Designing a nanobody against Mini-ribonuclease 3

Target, Mini-ribonuclease 3: MEESLGCFKEALRLKEADPASYSPLVLAYLGDAVYELAIRTLVVNEGNRQVNKMHKESASLVKAGTQMEFLLAIEDELTEEEKSVYRRGRNAKSVTMAKHATMKEYRMATGFEALIGYLYLQGRLERLAELLGLGLDRLGKWKDGEGAKPLKNAEDSRAQEPENTEQAGE

Starting nanobody, numbered sequentially rather than by an antibody scheme: QVQLQESGGGLVQAGGSLRLSCVASGRTDGIDFWVWFRQAPGKERKFVAAIVDEITAYAESVKGRFTISRDNAKNTVHLQMNSLKPEDTAVYYCHSALDKTSGSYWGKGTQVTVSS

The two are predicted to dock like this:
């Protein structure tokens, strides 16, 4: 499997760039598309159906409210690096978002998308898939009612028990 | 330093109700979100409910039966659990984080046992 954007990098002549150097809003811009691609892949995998029906399923999974639920459902399994990325996206100021009354929902969704974009640009597709499967499982969003199990390697990828990680200790 | 402490667990018959509480103490300025997770013995931890300001989210398995709410004056979040089922049996954990640090906090958990 490609560990990164290898084929895109070659075909599109992409320059080398450190994903951590992008602003969180740029990461979210890309993460929006990556997340939607993953969700549409899931929906198409259920089989041929009318496109408008598939659109309704994917739309319900990609809307900001669902992205917020997703982030909160997986937050405990994120590494400190991953938490830093989504929090920067959540806290990023956007002029276009200043007028929304439910700003927390959109900010959390932006954080989620920033994380997705970050992992994608790092070429960490297995980690990305692991988190997507975990969130779908934990929210109960699988369509067949039995829910697909997370990848068996989730335990090998530093899945961990809850812990108090506050280091400022006061 | 933030400490979270759950209470309100216990033994209840199917169809019954329980109300869980989680109280935050210490330096609680800027709590960003509250989440309830639960974990049955030998099972993976599962998401139950979350609240961010006034916005709530629920796992599908508990929608319509559980309600999360918060009391900011007391730095407390509640989980009202109605129409309880044996599959709700688990240790329930409260989880939270501050909005300006990378730290996150967990309570020690409270046991909920639902008998048929």
């Amino acid at each position: 499997m490609e560990e990164s954007l290898g084929c895109f990098k070659e075909a599109l002549r992409l320059k080398e760039a450190d994903p951590a150097s992008y602003s969180p809003l740029v990461l979210a811009y890309l993460g929006d598309a990556v997340y939607e691609l993953a969700i549409r892949t899931l929906v198409v995998n259920e089989g041929n159906r009318q496109v408008n029906k598939m659109h309704k399923e994917s739309a319900s999974l990609v809307k900001a409210g669902t992205q917020m639920e997703f982030l909160l459902a997986i937050e405990d399994e994120l590494t400190e690096e991953e938490k830093s990325v989504y929090r920067r996206g959540r806290n990023a100021k956007s002029v276009t978002m200043a007028k929304h009354a439910t700003m927390k929902e959109y900010r959390m969704a932006t954080g989620f998308e920033a994380l997705i974009g970050y992992l994608y640009l790092q070429g960490r597709l297995e980690r990305l898939a692991e988190l997507l499967g975990l969130g779908l499982d934990r929210l109960g969003k699988w369509k067949d009612g039995e829910g697909a199990k997370p990848l068996k390697n989730a335990e090998d990828s530093r899945a961990q028990e809850p812990e108090n990680t506050e280091q400022a200790g006061e | 330093q933030v400490q979270l402490q759950e209470s309100g667990g216990g033994l209840v018959q199917a169809g019954g109700s329980l109300r869980l509480s989680c109280v935050a103490s210490g330096r609680t300025d800027g709590i960003d979100f509250w989440v309830w997770f639960r974990q049955a013995p030998g099972k993976e931890r599962k998401f139950v409910a979350a609240i961010v300001d006034e916005i709530t989210a629920y796992a599908e398995s508990v929608k319509g039966r559980f309600t999360i709410s918060r009391d900011n004056a007391k730095n407390t979040v509640h989980l009202q659990m109605n129409s309880l089922k044996p599959e709700d049996t688990a240790v329930y954990y409260c989880h939270s984080a501050l909005d300006k640090t990378s730290g996150s906090y967990w309570g020690k958990g409270t046991q909920v046992t639902v008998s048929s």

All structures and outcomes described here are computed predictions, and none has been checked by experiment.

Step 1. With the starting nanobody as the template, what does the swap S104Q in CDR3 do? Result: It is predicted to be strongly deleterious, and the template keeps its serine. Binder S104 forms a hydrogen bond with target K83, whereas the glutamine variant cannot be placed reliably on the target. Glutamine can also form hydrogen bonds, so its extra length may be the difficulty, though there is no dependable structure to confirm this.

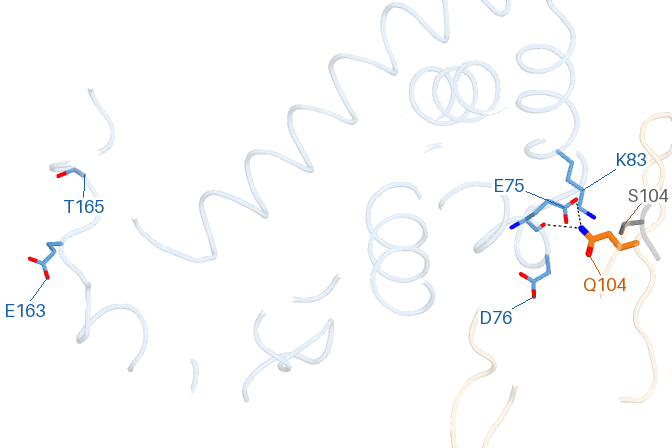
S104Q is shown near target E75, D76, K83, E163 and T165, with the old side chain in gray, the new one in orange and target residues in blue. Throughout, dashed lines are the polar contacts of just the one model drawn; the discussion ignores those that don't recur across predictions.

Step 2. How does the design fare with I55W in CDR2? Result: A strongly deleterious effect is predicted, so the swap is dropped. The binder's isoleucine rests against target M68 and E105. With tryptophan, the model finds no convincing arrangement of the two proteins. Both side chains are hydrophobic, which suggests that a spot suited to a compact, branched residue may not accommodate a broad, rigid ring.

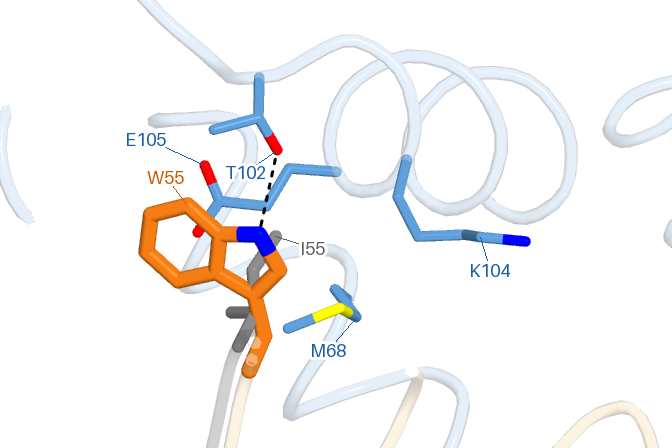
I55W is shown with target M68, T102, K104 and E105.

Step 3. What follows from D53T, also in CDR2? Result: This swap is predicted to be highly deleterious, and aspartate stays. Binder D53 lies against target K104 and forms a salt bridge with it, while the threonine variant's position on the target is uncertain. Threonine has no charge to pair with lysine, so losing that attraction is a plausible cause.

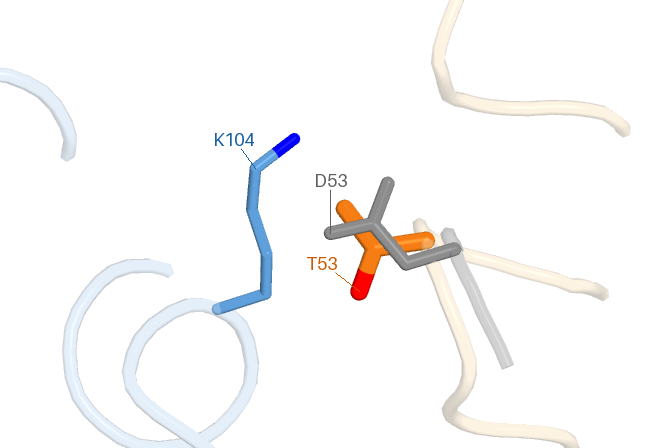
D53T is laid onto the earlier design's pose, beside target K104.

Step 4. What happens when V52A shortens a CDR2 side chain? Result: The prediction is strongly deleterious, leaving the template unchanged. Binder V52 sits against target L72 and K104, and no trustworthy complex emerges with alanine in its place. Valine's branched side chain probably fills space between the leucine and the lysine's hydrocarbon stem that a lone methyl group cannot.

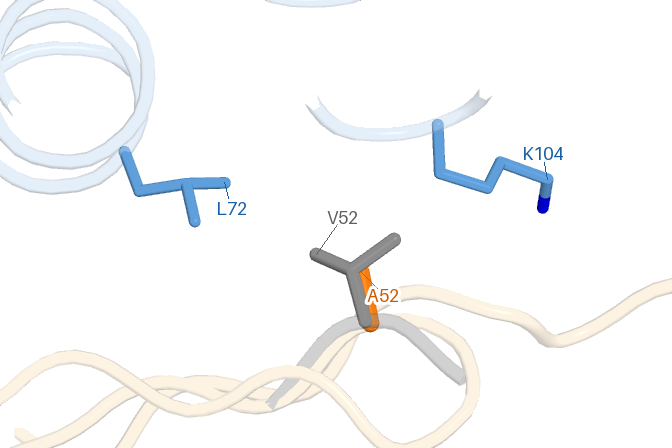
V52A is laid onto the earlier design's pose, with target L72 and K104.

Step 5. What is the effect of T101K in CDR3? Result: It is predicted to be severely deleterious and is not kept. Binder T101 makes a backbone hydrogen bond with target R87, but the lysine variant has no reliable binding geometry to compare. One possible reading is that added positive charge is unwelcome in a loop facing target K83, R87 and R90.

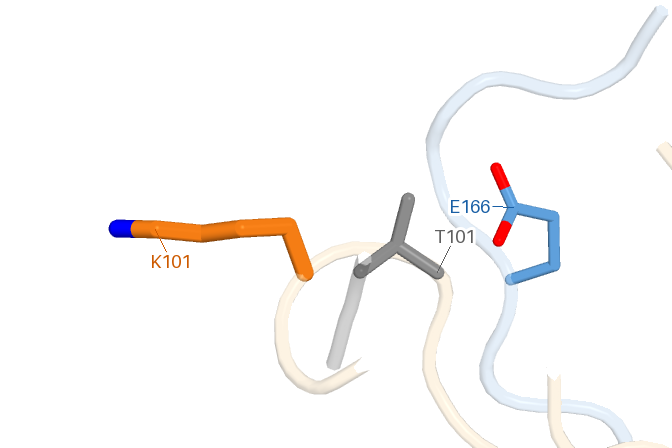
T101K is laid onto the earlier design's pose, with target E166.

Step 6. How does the design respond to K100D, a charge reversal in CDR3? Result: The swap is predicted to be beneficial and enters the template. Neither lysine nor aspartate holds a consistent contact with the target here, so direct contacts do not explain the gain. Elsewhere, binder R45 no longer sits close to the like-charged target R138. A more negative CDR3 may also suit the basic stretch of target that it faces.

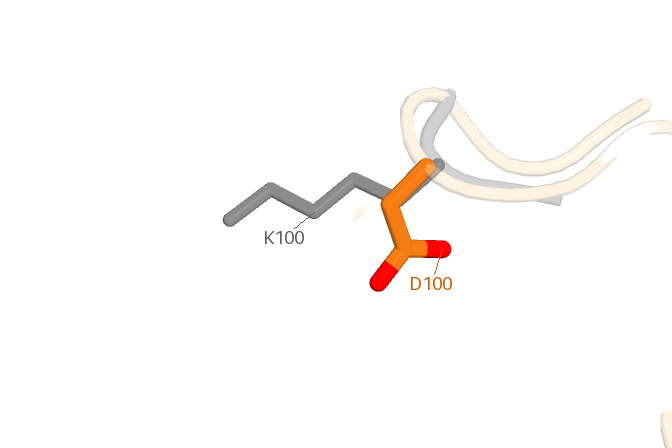
K100D is shown with no target residue close enough to be drawn.

Step 7. What comes of G103Y in CDR3? Result: A deleterious effect is predicted, and glycine remains. Binder G103 only grazes target R87, and the tyrosine finds no lasting partner. Glycine permits backbone shapes that other residues resist, so the swap may constrain the loop while adding nothing to the interface.

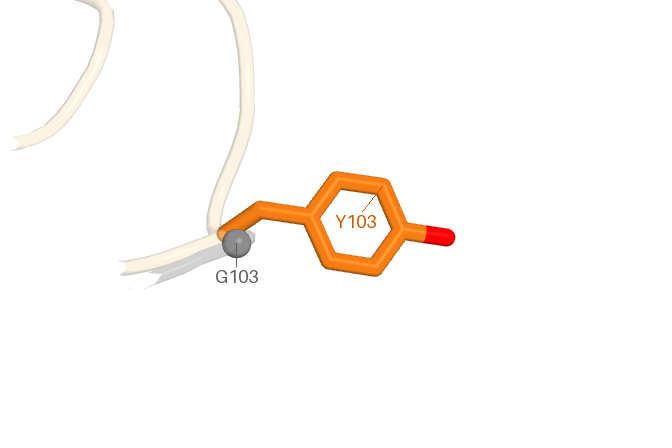
G103Y is shown with the old binder laid onto the new pose and no target residue near enough to draw.

Step 8. What does V35M in CDR1 do? Result: It is predicted to be strongly deleterious, so the template retains valine. Binder V35 makes only light contact with target L72, whereas methionine presses against it. That added contact does not explain the loss. The longer side chain may crowd its neighbours, and closer packing at one spot need not improve the whole complex.

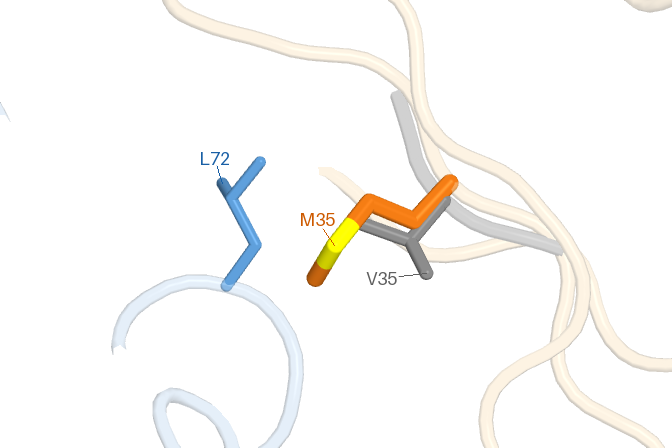
V35M is shown beside target L72.

Step 9. What happens when S102A removes a hydroxyl group from CDR3? Result: The swap is predicted to be neutral and is not carried forward. In the current template, binder S102 just brushes target E80, K83 and R87. Alanine settles against E80 and makes a backbone hydrogen bond with K83, while binder R45 again approaches the positive target R138. These changes may offset one another, and the hydroxyl appears dispensable in this template.

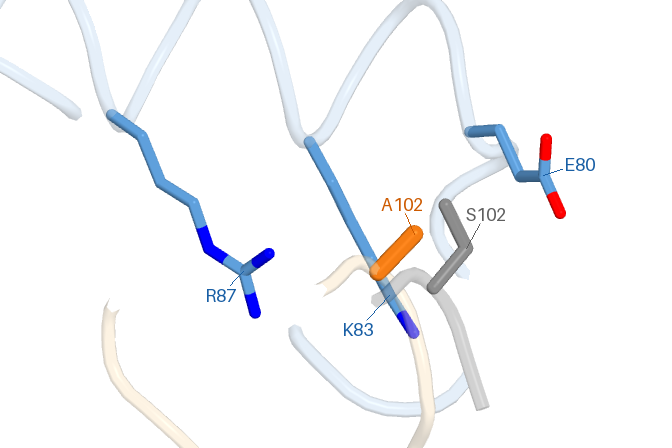
S102A is shown with target E80, K83 and R87.

Step 10. How does S104D in CDR3 compare with the template? Result: It is predicted to be deleterious, and serine stays. The hydrogen bond to target K83 becomes a salt bridge, but the new carboxylate also lies near the acidic target E75. Elsewhere, binder R45 gains a salt bridge with target E77 and comes close to target R138. Repulsion may outweigh the new attractions. Together with S104Q, this suggests that a small, uncharged side chain best suits this site between opposite charges.

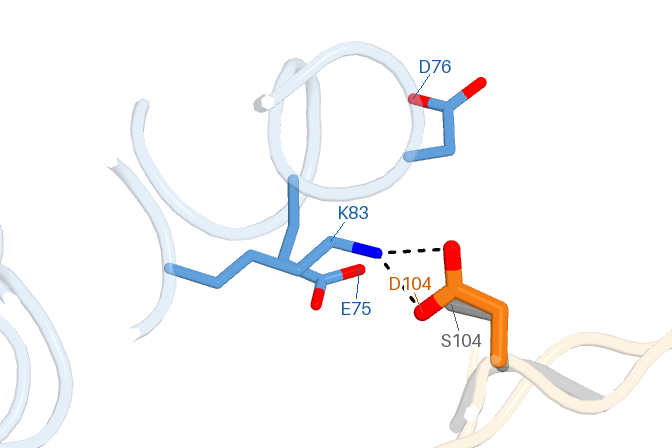
S104D is shown with target E75, D76 and K83.

Step 11. What follows when D32E lengthens an acidic side chain in CDR1? Result: The swap is predicted to be strongly beneficial and joins K100D in the template. Binder D32 forms a salt bridge with target R90. Glutamate keeps that bridge, adds a hydrogen bond to target Y86 and lies against both residues. The nanobody also shifts: its K46 meets target R138 and its V52 meets target M108, while its F47 stops packing against R138. The extra methylene group probably supplies the reach to engage Y86 without giving up the charge pair.

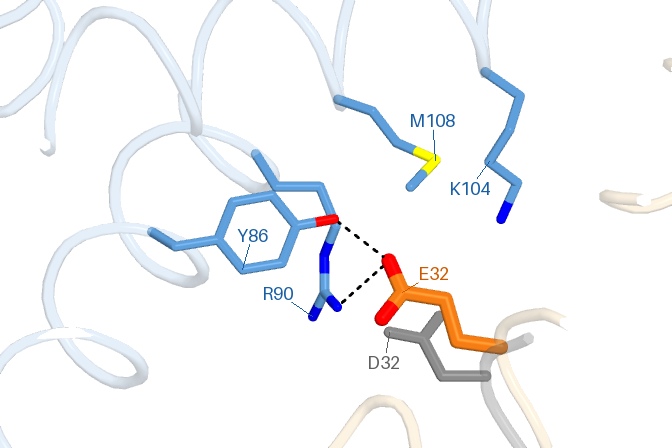
D32E is shown with target Y86, R90, K104 and M108.

Step 12. What is the effect of D99S in CDR3? Result: The prediction is deleterious, so aspartate is retained. Both residues make a backbone hydrogen bond with target R90, which leaves the local contacts unable to explain the difference. Binder L98 and S102 gain hydrogen bonds to target R87 and E80 respectively, but binder V52 loses its contact with target M108. That loss, or the removal of negative charge near the target's arginines, may be responsible.

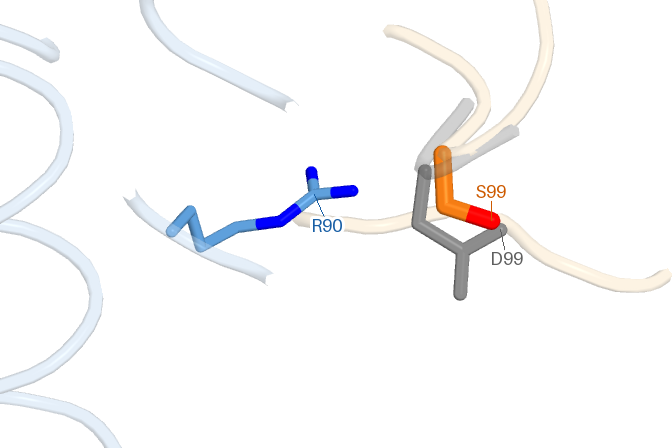
D99S is shown beside target R90.

Step 13. How does the design fare with A50D in CDR2? Result: This swap is predicted to be strongly deleterious and is discarded. Binder A50 lightly touches target L72. The aspartate variant docks differently, with D50 lying against target S84, hydrogen bonding to it and forming a salt bridge with target R88. Burying a charge beside leucine is costly, which may drive the rearrangement, and the new polar contacts do not appear to compensate.

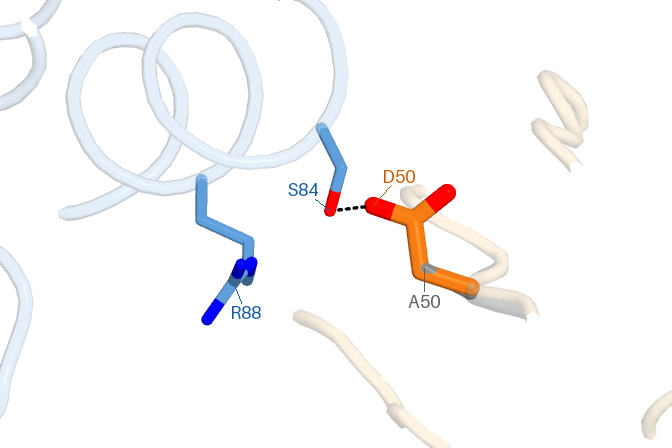
A50D is shown with target S84 and R88, with the old binder laid onto the new pose.

Step 14. What happens when A57S adds a hydroxyl group to CDR2? Result: A beneficial effect is predicted, and the template becomes D32E/A57S/K100D. Alanine rests against target E69, and serine preserves that contact while adding a hydrogen bond to it. The binder shifts, so that its R45 gains a salt bridge with target D76 and its E44 moves away from the like-charged target D137, although its D53 loses the salt bridge with target K104. A small hydrogen bond donor seems well matched to the E69 carboxylate, and the wider adjustments may contribute too.

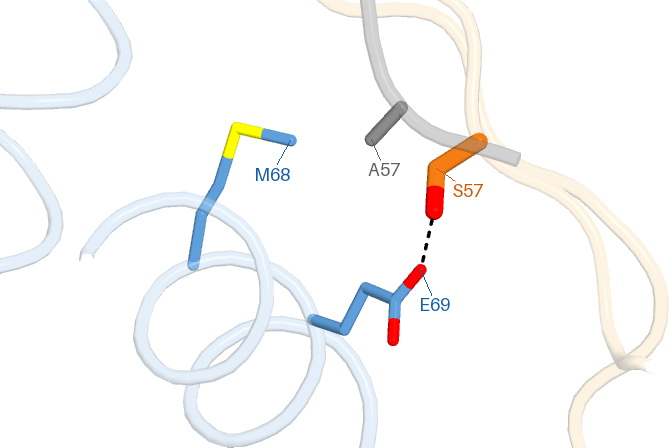
A57S is shown with target M68 and E69.

Step 15. What does Y58N in CDR2 do? Result: It is predicted to be neutral, and the template keeps tyrosine. Either side chain only skims target E69, suggesting that the aromatic ring contributes little to this interface.

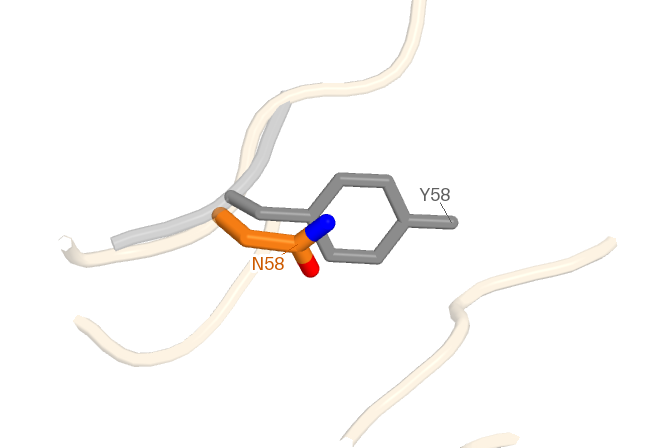
Y58N is shown with no target residue close enough to be drawn.

The best design overall is D32E/A57S/K100D, a combination predicted to be strongly beneficial relative to the start, with a confidently modelled interface: QVQLQESGGGLVQAGGSLRLSCVASGRTDGIEFWVWFRQAPGKERKFVAAIVDEITSYAESVKGRFTISRDNAKNTVHLQMNSLKPEDTAVYYCHSALDDTSGSYWGKGTQVTVSS

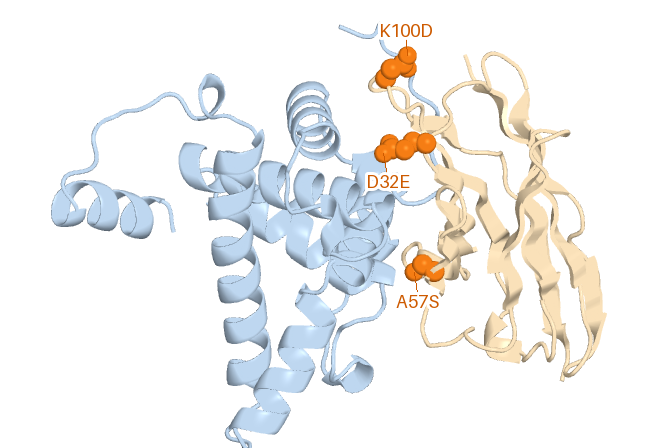
The whole final complex is shown with the target in pale blue, the binder in pale orange and the side chains of D32E/A57S/K100D as orange spheres.

What does this target want from a binder? Along the target helix bearing K83, Y86, R87 and R90, the predictions favor acidic and small polar partners. Glutamate at binder position 32 reaches both Y86 and R90, while CDR3 holds the helix through backbone hydrogen bonds involving D99, T101 and S102. Aspartate is preferred at 99 and 100, glycine at 103 and serine at 104, which in the final model hydrogen bonds to target E75.

Around target M68, L72 and M108, the predictions favor compact hydrophobic side chains: binder V35, A50, V52 and I55. Beside these, serine at 57 suits target E69, and aspartate is preferred to threonine at 53, although its salt bridge is absent from the final model. The framework also contributes, with binder R45 and K46 pairing with target D76 and D137, F47 meeting target R138 and L139, and W106 lying against target D76 and P162. Binder F33 and H95 both engage target E75. None of these framework positions, nor 33 or 95, is varied here, so their preferences remain unknown.

The predictions disfavor the larger side chains tried at binder positions 35, 55, 103 and 104, trimming V52 to alanine, placing a negative charge at 50 or 104, and putting lysine at 101. An added contact or salt bridge is not enough on its own: the favored interface swaps are small ones that keep an existing contact and build on it.